Designing an antibody Fv against V-type ATP synthase subunit D

A tryptophan stands out on the helical surface considered here, its broad ring set among charged and aliphatic side chains. The surface belongs to subunit D of a bacterial V-type ATP synthase, and the binder is an antibody Fv. Nothing below comes from a binding experiment: every structure and outcome is computed.

Target sequence: MARYEVAPTKTNLQKVKRDLSFAEEGWELLDQKRKILVVELMGLIDRAVEAQVEVEKRLETAYRALDQAMLRMGRREIGNVSLGMHLRSDIKFSERRVMGVSIPKVRVDIEDKSPYVAAAESSVWVDESVLRFREVLKLLGQLAEARISLMRLAREVAKTVRRVNALEKIFIPDYNETLKYIVMSLEEMDREAFFVNKLVKDRLQQRKEAAT

Starting design: VH: DVQLQESGPSLVKPSQTLSLTCSVTGDSITNGHWSWIRKFPGNRLEYMGYVLFSGFTNYNPSLKSRISITRDTSKNQYYLDLNSVTTEDTATYYCANKDGYYWGQGTLVTVSA VL: DIVLTQSPATLSVTPGNSVSLSCRASQSVSKILHWYQQKSHESPRLLIKYASRLESGIPSRFSGSGSGTDFTLSINSVETEDFGMYFCQQLLGNPYTFGGGTKLEIK

Predicted starting complex, target first:
Amino acid sequence: MARYEVAPTKTNLQKVKRDLSFAEEGWELLDQKRKILVVELMGLIDRAVEAQVEVEKRLETAYRALDQAMLRMGRREIGNVSLGMHLRSDIKFSERRVMGVSIPKVRVDIEDKSPYVAAAESSVWVDESVLRFREVLKLLGQLAEARISLMRLAREVAKTVRRVNALEKIFIPDYNETLKYIVMSLEEMDREAFFVNKLVKDRLQQRKEAAT
Amino acid sequence: DVQLQESGPSLVKPSQTLSLTCSVTGDSITNGHWSWIRKFPGNRLEYMGYVLFSGFTNYNPSLKSRISITRDTSKNQYYLDLNSVTTEDTATYYCANKDGYYWGQGTLVTVSA
Amino acid sequence: DIVLTQSPATLSVTPGNSVSLSCRASQSVSKILHWYQQKSHESPRLLIKYASRLESGIPSRFSGSGSGTDFTLSINSVETEDFGMYFCQQLLGNPYTFGGGTKLEIK
């Protein structure tokens, strides 16, 4: 433990007491912030897991549909059909704040109008494949939102924990040691003053007795 | 299997200091955060304060002038000292970890002349 | 101090029925609220963490809900071993505080 280098005066005693009180209040506010952020983080973990599971489920369905299309048409024909595909999507970003942390909102809009392939030679399984992969694309937006939000909150939790730890292990202990030093130094000065005053009184008494 | 056990006097006179010990087995007290909680007659619970693994303490403001929580890592024990007790400090005292998963059995302390 | 008000103070129920216990905070505690059970001559037992997270080893008939100021502990199909005192505790503001308790007793 260390202490701040301040002179042991009554003025500095009061200043250190005030700074200690302020540091303790700061600790309390940061501890509250940490707890709220951890609860928000727990909720985001749950949402991210849910999104991940749903993406994996829909991907399985989408690949099964593609496998059926390949069984009906063959890989060469699927490749030729894919060259004629035109998928449009809009990705929009906005933000919201939680305890000063900027959380993204991601919206994915996919054009739903045109046939993606020529009608001749199309398989029902190609249409099914396209539908299922479009569903996955929308869910990937939700997953990205959840994962980015999780990373940002986790960073803020880590930052808040570091600040709390600095107050607990460094600043508050150093203020307490400084307070202890000042109190002990002022008490020693008082003991020295008392001893000197006693010597002066003893000498004055001796002079009075000798004069009489 | 962490276990906590309170020990200390069951009777304390007014104006004296109430001193209790919590003995922890099954883990080192340096691996956890530890607290004191008391239950008054009439089933009112009061959180008195805690000590973190770092040694940092935090006390209920209503008790701050009278309470001290300390620890001895070599004995794997932590302590409660409550100064200047009155009959209103009569309660069952529990040691517990900070998050409330482990509790001691509790010890009744009566403050009377 | 953050005051937690539990209601009802006493709840009489026939085993097999479902009940809900209320805890209301004087200011928001987010979800930083725990529920405890305490039977006669025993230490408190943690049931629910963070308003809704069931503690390991606690029967699934217990559940919790709420956020902010209003919280509920629910017991689906009360068993005879469930009778006793129930406390809520907030752990957001200093000092941490407990509710006054709800006594669950046989009707």

Binder residues carry the prefix H: for the heavy chain or L: for the light chain, and target residues have none. Numbering is sequential along each chain, without a standard antibody scheme. Each trial edits the parent sequence, the best design so far, and is compared with it.

In the starting model, CDR-H2 lies against Trp27, Glu168, Lys169 and Ile172, while the light chain follows a helix from Glu28 to Asp46.

Trial 1. H:Phe53 to Trp in CDR-H2 is combined with L:Leu92 to Tyr, L:Asn94 to Gln and L:Tyr96 to Pro in CDR-L3. The variant comes out far behind in the prediction. In the parent, H:Phe53 rests on Lys169, L:Leu92 covers Gln32 and Ile36, and L:Asn94 and L:Tyr96 make hydrogen bonds involving Glu28 and Lys35, respectively. The variant cannot be placed reliably on the target. Larger side chains may crowd the interface and proline may distort the loop, but these effects cannot be separated.

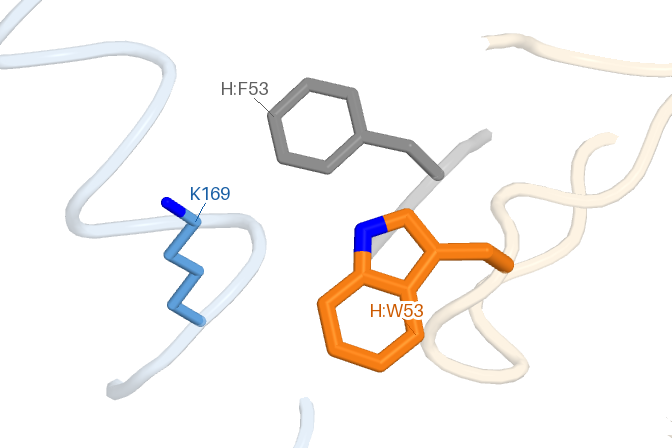
H:Phe53 to Trp near Lys169, with the variant overlaid on the parent pose, the old side chain in gray, the new one in orange and the target residue in blue. These views use one predicted model apiece and draw its polar contacts as dashes; the description keeps to bonds found in a majority of the models.

Trial 2. CDR-H2 receives H:Leu52 to Lys and H:Phe56 to Asn, alongside L:Arg53 to Trp in CDR-L2 and L:Leu92 to Tyr. The prediction puts this design behind. The Fv adopts a different pose, in which H:Lys52 leaves Glu168 for a salt bridge with Glu28. H:Asn56 hydrogen-bonds to Glu24, whereas phenylalanine covered Trp27, Glu168 and Ile172. L:Trp53 lies on Val38 and Met42 without arginine's salt bridge to Asp46, and L:Tyr92 finds no lasting contact. The new polar pairings apparently do not repay what is lost.

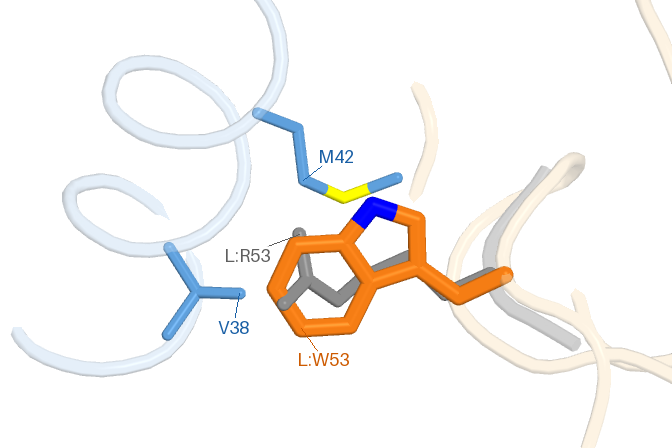
L:Arg53 to Trp beside Val38 and Met42, with the parent overlaid on the new pose.

Trial 3. L:Arg53 to Leu, made alone, comes out behind. Leucine still touches Met42 but cannot pair with Asp46, and L:Tyr50 loses its own contact with Met42. Gains in CDR-H2, including a hydrogen bond from H:Asn58 to Glu28, do not make up the difference.

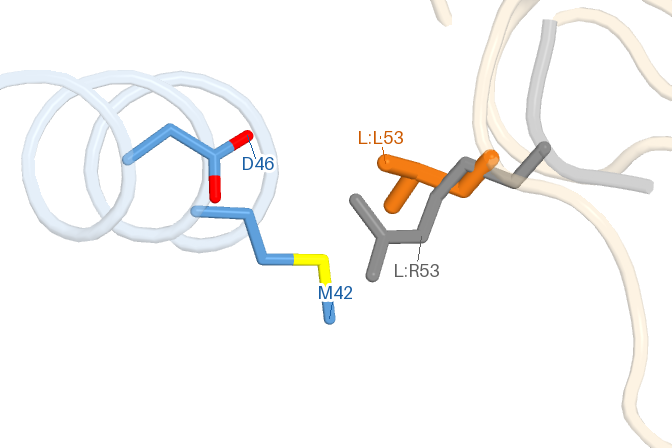
L:Arg53 to Leu, shown with Met42 and Asp46.

Trial 4. With L:Arg53 to Thr, the prediction is about level, and the parent sequence stays. The short threonine makes no consistent contact, and L:Tyr50 again leaves Met42. Since both threonine and leucine give up the Asp46 salt bridge, that loss alone cannot account for trial 3. The contacts do not explain why the two differ.

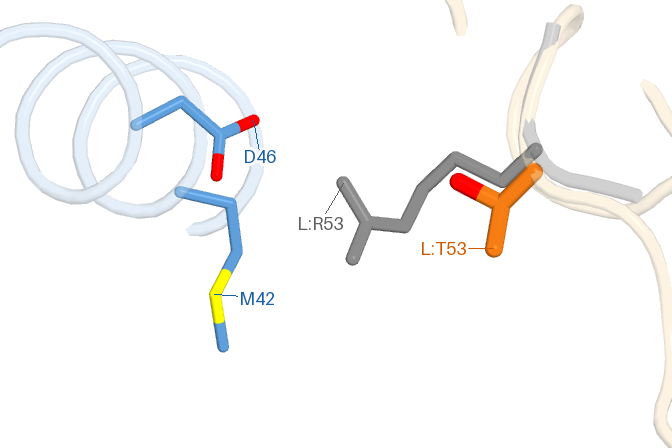
L:Arg53 to Thr, shown with Met42 and Asp46.

Trial 5. L:Leu92 to Phe leaves the design behind its parent. Phenylalanine keeps the packing on Gln32 and Ile36 and adds a backbone hydrogen bond with Gln32, but the pose shifts. Across the interface, H:Phe56 loses Trp27 and Ile172, although neighboring residues gain contacts. A plausible reading is that the rigid ring fits only by moving the whole Fv, at a cost elsewhere.

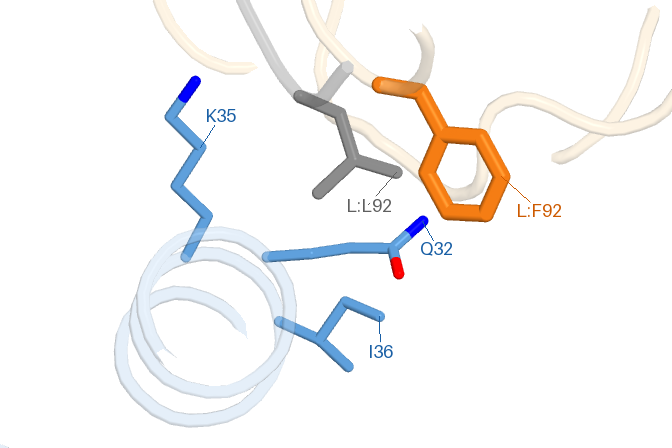
L:Leu92 to Phe among Gln32, Lys35 and Ile36.

Trial 6. The CDR-H2 edits H:Tyr50 to Ser, H:Phe53 to Tyr and H:Phe56 to Val accompany L:Tyr96 to Glu. Together they fall far behind in the prediction, and no dependable pose emerges. In the parent, H:Tyr50 grazes Trp27, H:Phe53 meets Lys169, H:Phe56 spans Trp27, Glu168 and Ile172, and L:Tyr96 bonds to Lys35. Shrinking the rings near Trp27 may remove needed packing, though no single edit can be blamed.

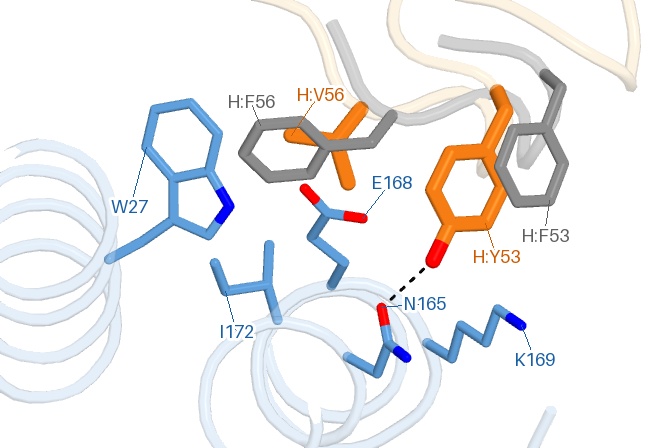
H:Phe53 to Tyr and H:Phe56 to Val, shown with Trp27, Asn165, Glu168, Lys169 and Ile172.

Trial 7. On its own, H:Phe56 to Ile comes out behind. Isoleucine retains Glu168 and Ile172 but no longer reaches Trp27. H:Leu52 picks up that tryptophan and H:Phe53 picks up Glu168, without rescuing the design. A compact branched side chain seems to offer too little reach here.

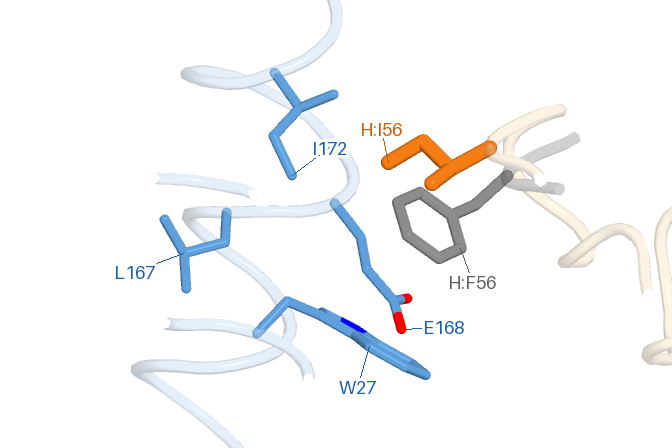
H:Phe56 to Ile among Trp27, Leu167, Glu168 and Ile172.

Trial 8. L:Gly93 to Lys, in CDR-L3, comes out ahead in the prediction. Glycine only brushes Gln32, whereas lysine packs against it. H:Tyr50 also settles onto Trp27, and H:Asn58 hydrogen-bonds to Glu28. Lysine forms no salt bridge, so the benefit may come from its long hydrocarbon stem or from a steadier loop once glycine is gone. This variant becomes the parent sequence.

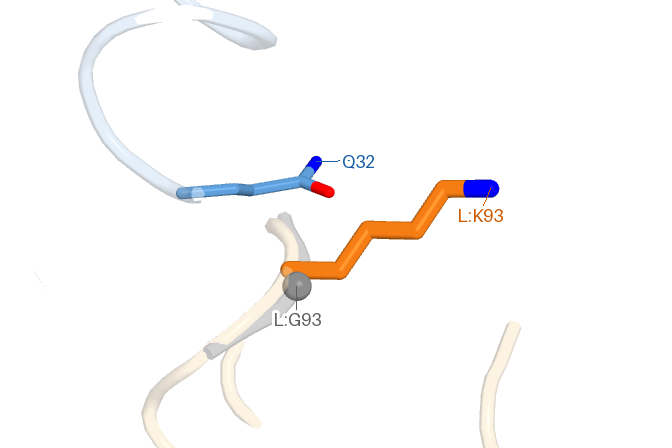
L:Gly93 to Lys next to Gln32.

Trial 9. H:His33 to Asp in CDR-H1 is joined by H:Phe56 to Arg, H:Asn58 to Ile in CDR-H2 and L:Tyr96 to Phe. The prediction places the combination ahead. H:Arg56 gives up Trp27 but forms a salt bridge with Glu168 while still lying on Ile172, a pairing suited to a long stem with a charged tip. H:Ile58 trades the Glu28 hydrogen bond for packing on Trp27, which H:Tyr50 releases. L:Phe96 lacks the hydroxyl that bonded to Lys35, L:Ile32 gains Ile36, and H:Asp33, like histidine, has no stable target contact. Matching charge to Glu168 while keeping Trp27 covered may explain the gain, but the credit belongs to the group. All four edits pass into the parent sequence.

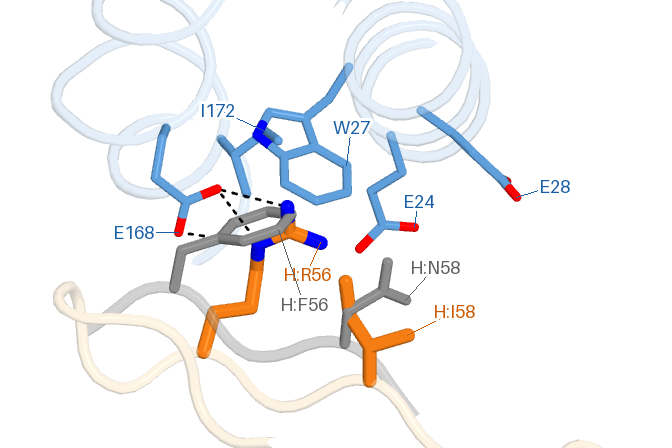
H:Phe56 to Arg and H:Asn58 to Ile, shown with Glu24, Trp27, Glu28, Glu168 and Ile172.

Trial 10. H:Leu52 to Trp and L:Arg53 to Tyr are tried with L:Leu91 to Ile and L:Leu92 to His in CDR-L3. The result is far behind, and the pose shifts. H:Trp52 keeps Trp27 and adds Glu168. L:Tyr53 stays on Met42 but loses Asp46, and its hydrogen bond moves from the backbone of Met42 to that of Gly43. L:Ile91 preserves the backbone hydrogen bond to Lys35, while L:His92 bonds to Gln32 and abandons Ile36. Added bulk and lost nonpolar packing could both contribute.

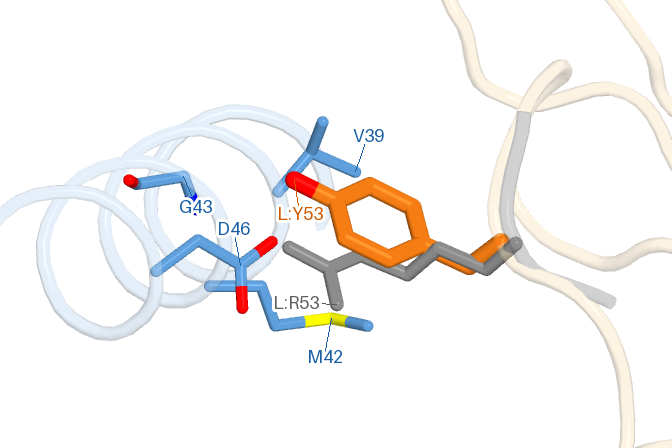
L:Arg53 to Tyr near Val39, Met42, Gly43 and Asp46.

Trial 11. L:Ser30 to Trp, in CDR-L1, comes out roughly even and is not kept. Tryptophan maintains serine's contact with Ile36 and extends to Met99. There is evidently room for a large ring, but the extra contact brings no clear predicted benefit.

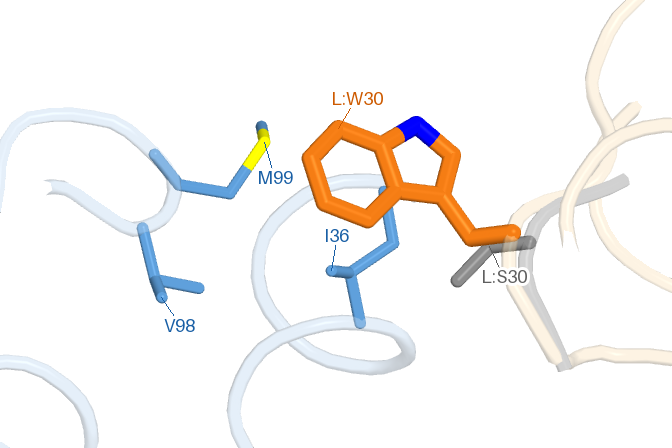
L:Ser30 to Trp beside Ile36, Val98 and Met99.

Trial 12. H:Leu52 to Arg neither gains nor loses appreciably, so leucine remains. The new arginine still lies on Trp27 and forms a salt bridge with Glu168. However, H:Arg56 loses its own bridge and its contact with Ile172, and L:Ile32 leaves Ile36. The arginines appear to compete for the same carboxylate, so the interaction merely changes hands.

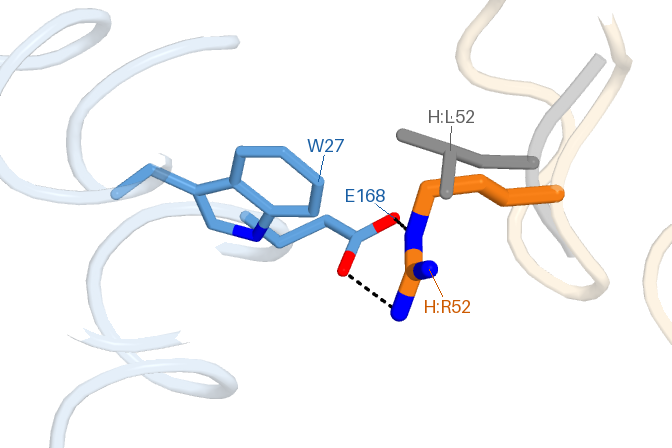
H:Leu52 to Arg, shown with Trp27 and Glu168.

Trial 13. H:Phe53 to Tyr and L:Leu92 to Thr are combined with L:Tyr50 to Phe and L:Arg53 to Lys in CDR-L2. This design comes out behind in the prediction. H:Tyr53 keeps Glu168 and Lys169 and adds a hydrogen bond to Asn165, while L:Phe50 still covers Val39 and Met42. L:Lys53 preserves the Asp46 salt bridge but drops the hydrogen bond to the Met42 backbone. L:Thr92 exchanges packing on Gln32 and Ile36 for a backbone hydrogen bond with Gln32. That lost packing is a plausible cost, although it is not tested alone.

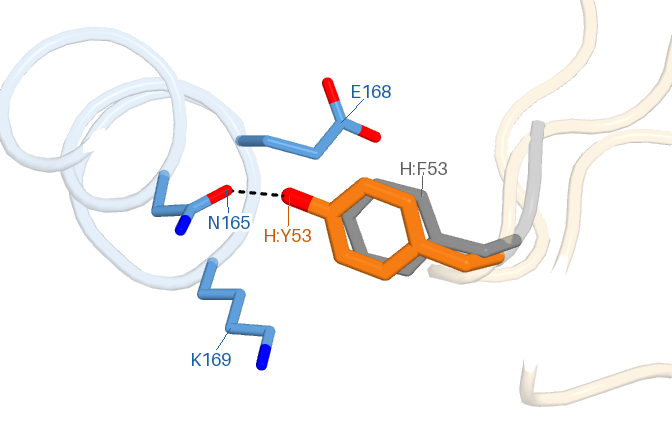
H:Phe53 to Tyr among Asn165, Glu168 and Lys169.

Trial 14. H:Ile58 to Met accompanies L:Ile32 to Glu in CDR-L1, L:Tyr50 to Asp and L:Phe96 to Leu. The prediction leaves this variant far behind, with no trustworthy pose. In the parent, H:Ile58 rests on Trp27 and L:Phe96 skims Lys35, while L:Ile32 and L:Tyr50 together cover Lys35, Ile36, Val39 and Met42. Placing carboxylates on this largely nonpolar strip would strip them of water with little in return, a likely but unisolated cause.

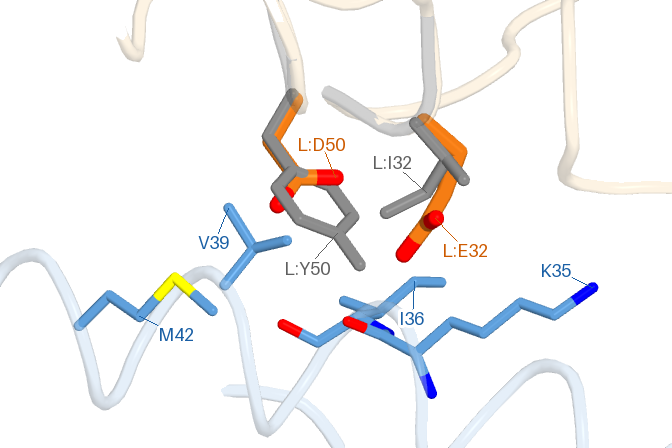
L:Ile32 to Glu and L:Tyr50 to Asp near Lys35, Ile36, Val39 and Met42, with the variant overlaid on the parent pose.

The best design overall is that of trial 9, carrying L:Gly93 to Lys together with H:His33 to Asp, H:Phe56 to Arg, H:Asn58 to Ile and L:Tyr96 to Phe. It comes out far ahead of the start in the prediction, and its interface is modelled with moderate confidence.

Final design: VH: DVQLQESGPSLVKPSQTLSLTCSVTGDSITNGDWSWIRKFPGNRLEYMGYVLFSGRTIYNPSLKSRISITRDTSKNQYYLDLNSVTTEDTATYYCANKDGYYWGQGTLVTVSA VL: DIVLTQSPATLSVTPGNSVSLSCRASQSVSKILHWYQQKSHESPRLLIKYASRLESGIPSRFSGSGSGTDFTLSINSVETEDFGMYFCQQLLKNPFTFGGGTKLEIK

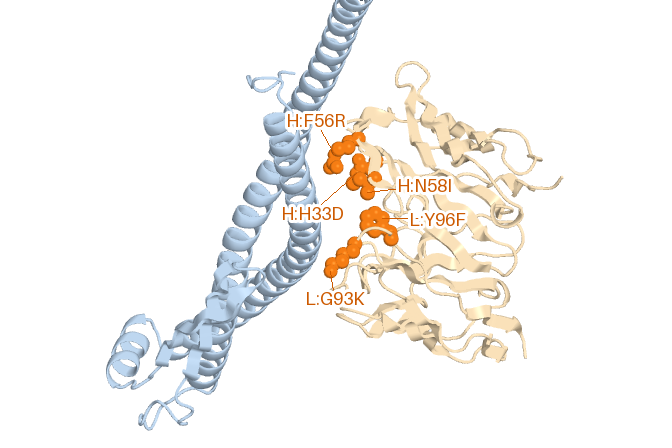
The final complex, with the target in pale blue, the binder in pale orange and the side chains that differ from the start as orange spheres.

On the heavy chain, the predictions favor nonpolar cover for Trp27 from H:Leu52 and H:Ile58, a ring at H:Phe53 against Glu168 and Lys169, and a long positive side chain, H:Arg56, pairing with Glu168 and lying on Ile172. H:Ser54 adds a hydrogen bond to Glu168. Support for H:Arg56 and H:Ile58 comes only from a combined trial, and a second arginine near Glu168 adds no clear benefit.

On the light chain, they favor hydrophobic side chains at L:Ile32, L:Tyr50 and L:Leu92 along Gln32, Ile36, Val39 and Met42, with the backbone of L:Leu91 bonding to Lys35. Lysine is preferred to glycine at L:93. L:Arg53 suits Met42 and Asp46, though threonine does about as well in the starting design. The predictions discourage phenylalanine at L:92, leucine at L:53 and isoleucine at H:56 and, less certainly, acidic residues facing the nonpolar strip or the replacement of several packing side chains at once.